The starting design was a 126-residue nanobody directed against an Hpt domain-containing protein from Succinimonas.

Target sequence: MIIDMSILRAMVRDVGIEMFPGIRDVYVQEATETIERIQKALSSGDYQTLARDIHTQKSVLGTYGAAAALEQALSLDRKCKAGVAIGEMEAEIRQFIGTLLETRDAVSGLTAEDLKEF

Starting nanobody, numbered sequentially rather than by an antibody scheme: QVQLVESGGGLVQAGGSLRLSCAASGRTSSISGMGWFRQAQGKEREFVATIFWANGNTYYTNSVKGRFTISRDDATNTVYLQMNSLKPEDTAIYYCAAFPLRYDDEYYQLTARFYWGQGTQVTVSS

A model of the two together, with the target as the first chain:
């Protein structure tokens, strides 16, 4: 499940449906910047920044209902806290990056009409 | 960590204009945008207008489009709401809000994560 639509519909109910395009567009831009930052940190070996970015993504992904990406962020964050070296998790981090890209594209395609519910 | 100070409210006749301002201070690098909500007596707080830093785009609730304009002064971290052609239905307490760049967990409602000003009263008489 890339996006849990029930979470997004609750957000829209909270802030008002007319605010959703603004929130969507901010998420898309911030996700793009975060993905770029994670990619750069991975390629340059900046594992402290990488671990910090993975940890902070849990809250963002939970807020937007990004269930698949959230599950991966939780797994990676738990391994970092258990002392697994980030260099040993490169394949899993690359999979996480792919899921973040899919999530961003899915959110980018949503309209306020998609979030109306009965 | 972010403080918001509103000003510019008051009493005005229908058809008139007011300009609200909201100055943000503190850890302003942690916010992604600012906006205005309003609450009329006996009603739930509702979205009015927002401007986001990332794209500079503005968004409005339908009842104020064409009458209200939100703008930003980047140098002073201040947003303005120019309210023209005011109607008695615009009477409310207007709250400035700042939206965090990152949503740290534990809130189920997005608006619980916003920074809020104290509110400024706008009263539009017929």

The nanobody lay across a helical face of the target. Its CDR2 loop met target Pro21, Gly22, Asp25, Val26 and Gln29, while nearby framework residues held target Glu18 and Met19. CDR3 touched target Met11, Asp14, Val15 and Met19 and reached across to Ser59. Each variant was made from the best design so far, called the parent. All structures and outcomes were computed, and none was confirmed by experiment.

## Positions 54 and 109

With valine in place of binder Ala54 and arginine in place of Gln109, the complex showed improved predicted binding. Val54, in CDR2, kept the backbone hydrogen bond and packing with target Gln29, and its larger side chain also reached Val26. Arg109, in CDR3, only grazed target Asp14, where glutamine had packed, although its charge complemented the aspartate. Either change could have helped, and both were carried forward.

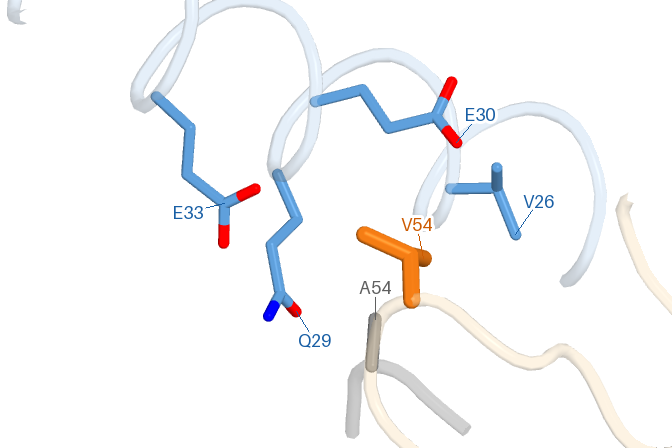
Valine in place of Ala54 near target Val26 and Gln29, with the old side chain gray, the new one orange and target residues blue. These views use one predicted model apiece and draw its polar contacts as dashes; the text counts only contacts that most of the models share.

## Positions 52 and 59

For the variant with glycine in place of binder Phe52 and alanine in place of Tyr59, predicted binding weakened sharply, and no reliable pose emerged. In the parent, Phe52 had covered target Gly22 and Val26, while Tyr59 lay on Pro21 and Gly22 and hydrogen-bonded to Asp25. Glycine leaves room on a helix for rings to lie close, so removing both CDR2 rings probably uncovered that patch.

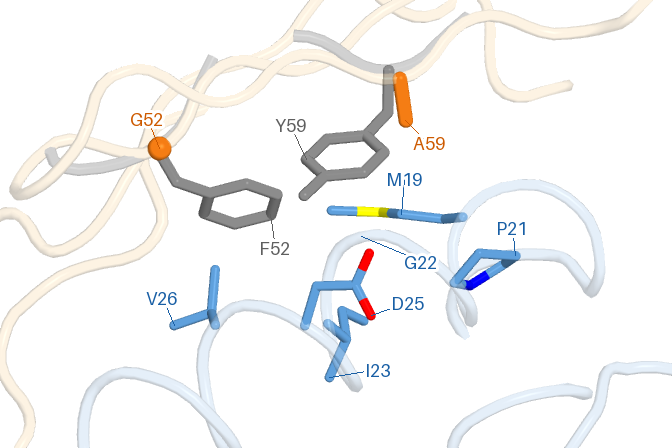
Glycine in place of Phe52 and alanine in place of Tyr59, laid onto the parent's pose near target Pro21, Gly22, Asp25 and Val26.

## Position 59

The outcome of threonine in place of binder Tyr59 was a loss of predicted binding. Threonine gave up the contacts with target Pro21, Gly22 and Asp25 and merely brushed Glu18. The nanobody shifted, losing hydrogen bonds from Val54 to target Gln29 and from Thr61 and Asn62 to target Glu18. A hydroxyl evidently was not enough without the ring's reach and surface.

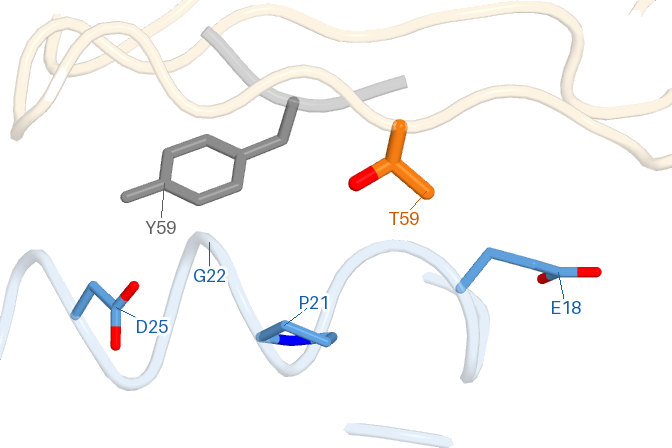
Threonine in place of Tyr59, near target Glu18, Pro21, Gly22 and Asp25.

## Positions 102 and 103

With isoleucine in place of binder Arg102 and glutamate in place of Tyr103, predicted binding was severely impaired, and the complex had no dependable pose. In the parent's CDR3, Arg102 had hydrogen-bonded to target Ser59, and Tyr103 had packed against Thr63 and bonded to it through the backbone. Isoleucine's side chain cannot hydrogen-bond, and glutamate traded a ring for a charge, so either might have been responsible.

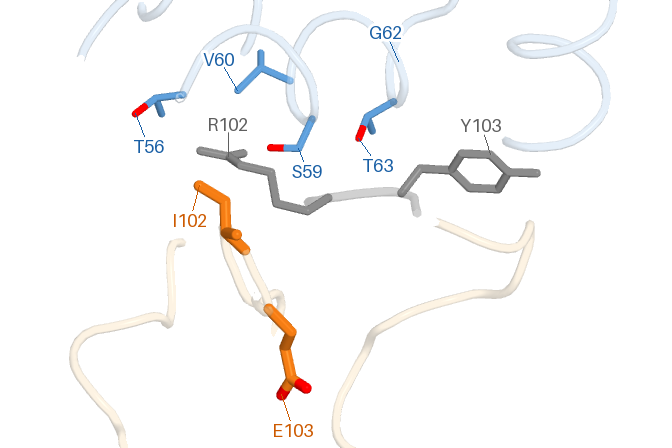
Isoleucine in place of Arg102 and glutamate in place of Tyr103, laid onto the parent's pose near target Ser59 and Thr63.

## Positions 52, 102 and 110

For the variant with tryptophan in place of binder Phe52, threonine in place of Arg102 and asparagine in place of Leu110, predicted binding fell steeply. It could not be placed confidently on the target. Tryptophan may have crowded target Gly22 and Val26, threonine may have fallen short of Ser59, and polar asparagine seemed ill suited to Met11 and Val15, where leucine had rested. These effects could not be separated.

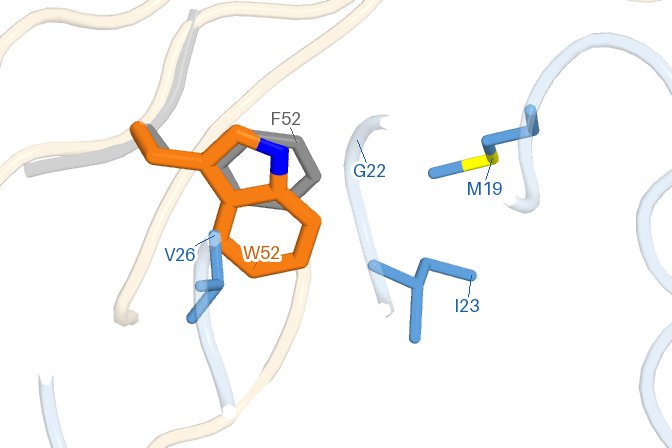
Tryptophan in place of Phe52, laid onto the parent's pose near target Gly22, Ile23 and Val26.

## Position 58

The outcome of alanine in place of binder Thr58 was a gain in predicted binding. Neither residue at this CDR2 position touched the target consistently. Elsewhere, binder Thr50 gained packing against target Met19, while Leu110 and Thr111 lost backbone hydrogen bonds to Asp14 and Thr111 left Val15. These contacts did not readily explain the gain, which was presumably indirect. Ala58 joined the parent.

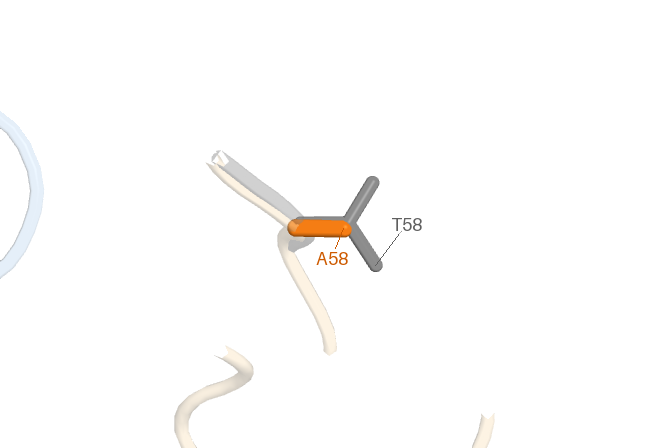
Alanine in place of Thr58, with the old binder laid onto the new pose and no target residue near enough to draw.

## Position 110

With aspartate in place of binder Leu110, the complex showed greatly impaired predicted binding and no trustworthy pose. The leucine had nestled against target Met11, Val15 and Ile23, all hydrophobic. A carboxylate there would shed water without finding a partner, and nearby target Asp14 might repel it. This single change suggested that the site favored a nonpolar side chain.

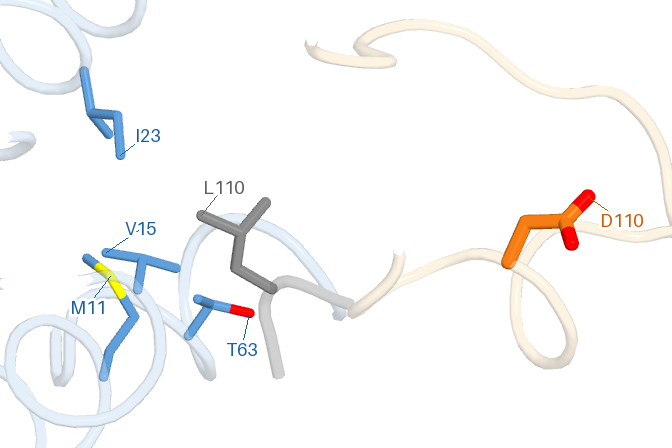
Aspartate in place of Leu110, laid onto the parent's pose near target Met11, Val15 and Ile23.

## Positions 112 and 113

For the variant with leucine in place of binder Ala112 and tyrosine in place of Arg113, predicted binding stayed about the same. Alanine had touched only target Val15, whereas leucine also reached Met19, and binder Phe52 gained contact with target Ile23. CDR3 position 113 made no lasting contact with either side chain. The extra packing brought no net benefit in this pairing, and the parent was kept.

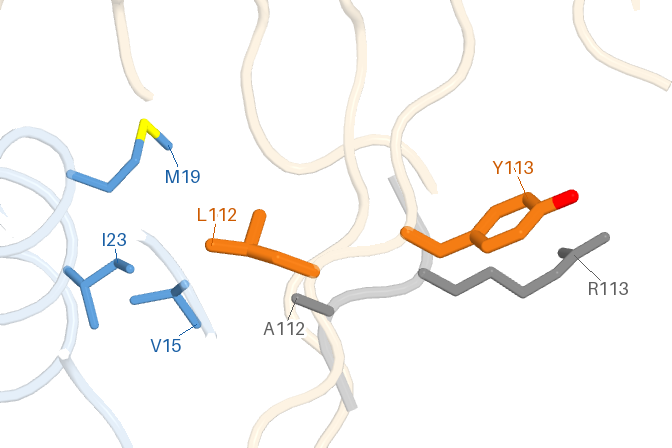
Leucine in place of Ala112 and tyrosine in place of Arg113, with target Val15, Met19 and Ile23.

## Positions 59 and 103

The outcome of glutamine in place of binder Tyr59 and isoleucine in place of Tyr103 was a loss of predicted binding. Gln59 kept target Pro21 but lost Gly22 and the hydrogen bond to Asp25. Tyr103 had spread over target Ser59, Val60, Thr63 and Tyr64, whereas isoleucine made only a backbone hydrogen bond to Ser59. New contacts from binder Val54 and Asn55 to target Asp25, and from Thr111 to target Val15, apparently could not make up for two broad rings.

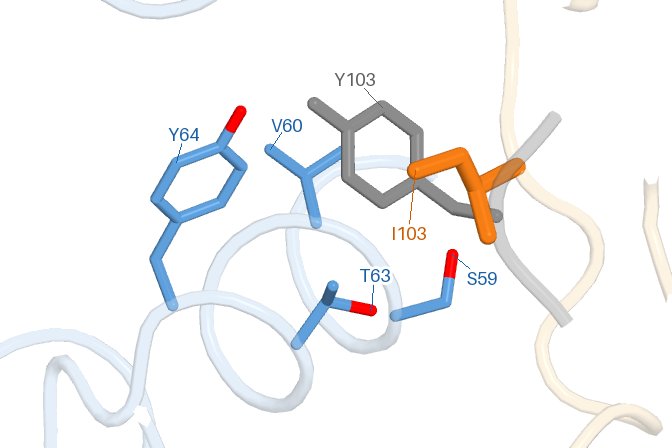
Isoleucine in place of Tyr103, near target Ser59, Val60, Thr63 and Tyr64.

## Positions 112 and 114

With leucine in place of binder Ala112 and tyrosine in place of Phe114, the complex showed greatly improved predicted binding. Leu112 extended beyond target Val15 to Met19 and Ile23, and binder Phe52 again reached Ile23. Tyr114 only skimmed target Val15 and Met19, although phenylalanine had packed against Met19. Fuller coverage of this hydrophobic patch was a plausible cause, but Leu112 had brought no gain alongside Tyr113, so the credit belonged to the pair. Both changes were carried forward.

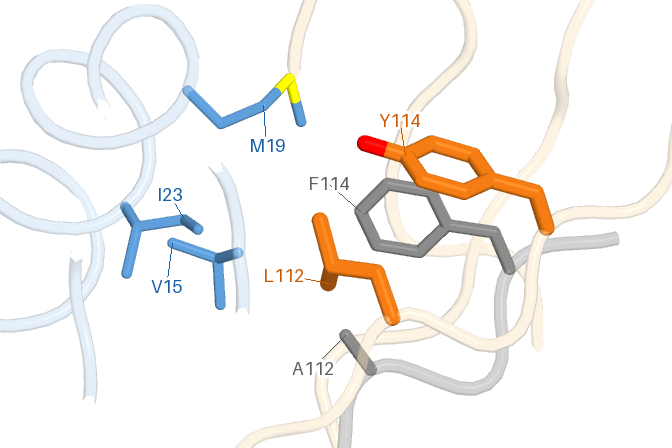
Leucine in place of Ala112 and tyrosine in place of Phe114, near target Val15, Met19 and Ile23.

## Positions 54, 101 and 106

For the variant with alanine in place of binder Val54, isoleucine in place of Leu101 and aspartate in place of Glu106, predicted binding grew stronger. Ala54, the original residue, kept contact with target Val26 and restored the backbone hydrogen bond to Gln29, which the parent lacked. In CDR3, Ile101 retained target Val26 but lost Ile23, and position 106 had no stable contact before or after. Binder Tyr114 now settled against target Met19. The trimmed side chains may have allowed a better fit, though no change was isolated. All three entered the parent.

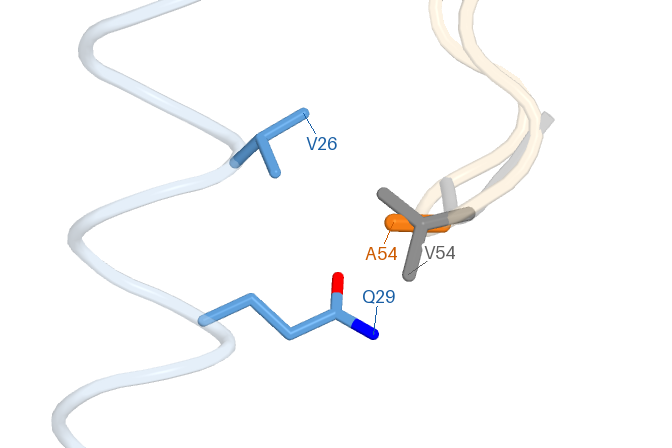
Alanine in place of Val54, near target Val26 and Gln29.

## Position 55

The outcome of phenylalanine in place of binder Asn55 was a large loss of predicted binding. The CDR2 asparagine had lightly touched target Asp25, Val26 and Gln29. Phenylalanine packed against Asp25 and Gln29, but the hydrogen bonds from binder Ala54 to target Gln29 and from Thr61 to target Glu18 disappeared. A bulky ring against this polar edge probably disturbed more than it added.

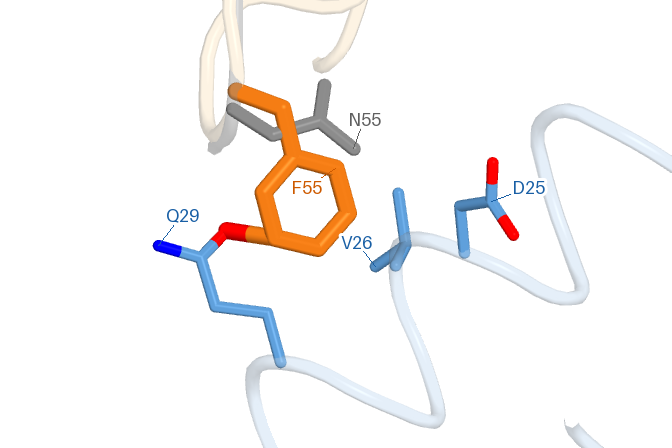
Phenylalanine in place of Asn55, near target Asp25, Val26 and Gln29.

## Positions 99 and 114

With leucine in place of binder Phe99 and serine in place of Tyr114, predicted binding was badly impaired, and the pose became uncertain. Both CDR3 rings had pressed against target Met19, whose flexible, sulfur-containing side chain suits aromatic neighbors. The smaller replacements probably left it poorly enclosed, though their separate roles remained unknown.

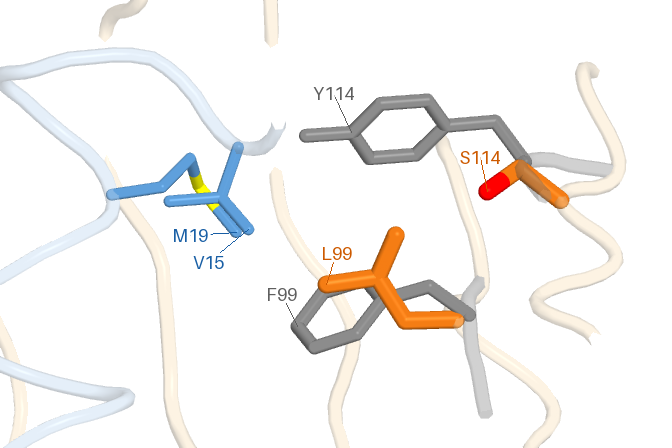
Leucine in place of Phe99 and serine in place of Tyr114, laid onto the parent's pose near target Val15 and Met19.

## Positions 59 and 108

For the variant with tryptophan in place of binder Tyr59 and phenylalanine in place of Tyr108, predicted binding dropped markedly. Trp59 still covered target Pro21 and Gly22 but lost the hydrogen bond to Asp25. Phe108, in CDR3, kept target Ser59, Gly62, Leu70 and the backbone bond to Thr63, but lost Lys58. Since most packing survived, one or both tyrosine hydroxyls may have mattered.

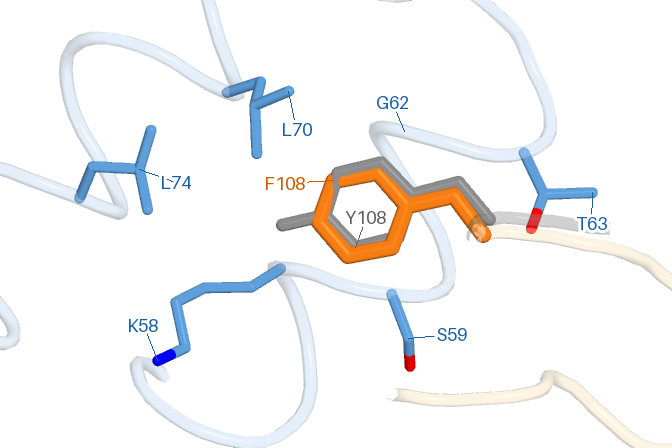
Phenylalanine in place of Tyr108, near target Lys58, Ser59, Gly62, Thr63 and Leu70.

## Positions 59, 110 and 114

The outcome of arginine in place of binder Tyr59, tyrosine in place of Leu110 and phenylalanine in place of Tyr114 was a heavy loss of predicted binding, with no credible pose. Arginine removed the ring over target Pro21 and Gly22, and tyrosine may have been too bulky for leucine's place against Val15 and Ile23. Phe114 had packed against target Met19 in earlier parents, but its share of the loss was unknown.

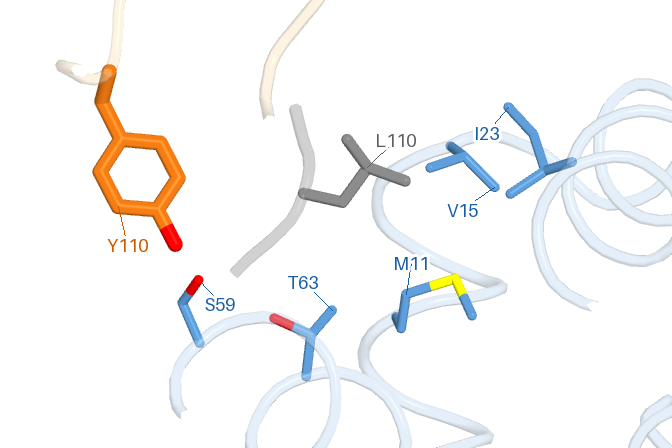
Tyrosine in place of Leu110, laid onto the parent's pose near target Met11, Val15 and Ile23.

## The resulting design

The best design came from the changes at positions 54, 101 and 106. It differed from the start by Ala58, Ile101, Asp106, Arg109, Leu112 and Tyr114, and was predicted to bind far better, with a confidently modelled interface.

Final sequence: QVQLVESGGGLVQAGGSLRLSCAASGRTSSISGMGWFRQAQGKEREFVATIFWANGNAYYTNSVKGRFTISRDDATNTVYLQMNSLKPEDTAIYYCAAFPIRYDDDYYRLTLRYYWGQGTQVTVSS

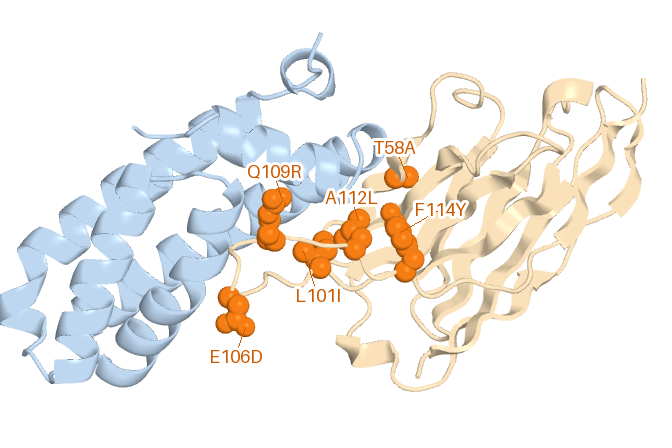
The whole final complex, with the target pale blue, the binder pale orange and side chains that differ from the start as orange spheres.

## What the target wanted

The predictions favored hydrophobic cover for target Val15, Met19, Ile23 and Val26. Binder Leu110, Leu112 and Ile101 supplied aliphatic side chains, while Phe47, Phe99 and Tyr114 set rings around Met19. They also favored Phe52 and Tyr59 over target Gly22, with Tyr59 bonding to Asp25; every variant replacing either fared worse. On the target stretch from Lys58 to Leu70, they favored the broad rings of binder Tyr103 and Tyr108, although neither was changed alone.

Polar contacts completed the modelled interface: binder Thr61 with target Glu18, Asp105 with target Ser59, Arg109 in a salt bridge with target Asp14, and a backbone bond from Ala54 to target Gln29. The clearest things to avoid, each predicted from a single change, were a negative charge at binder position 110, a short side chain at 59 and a bulky hydrophobic ring at 55.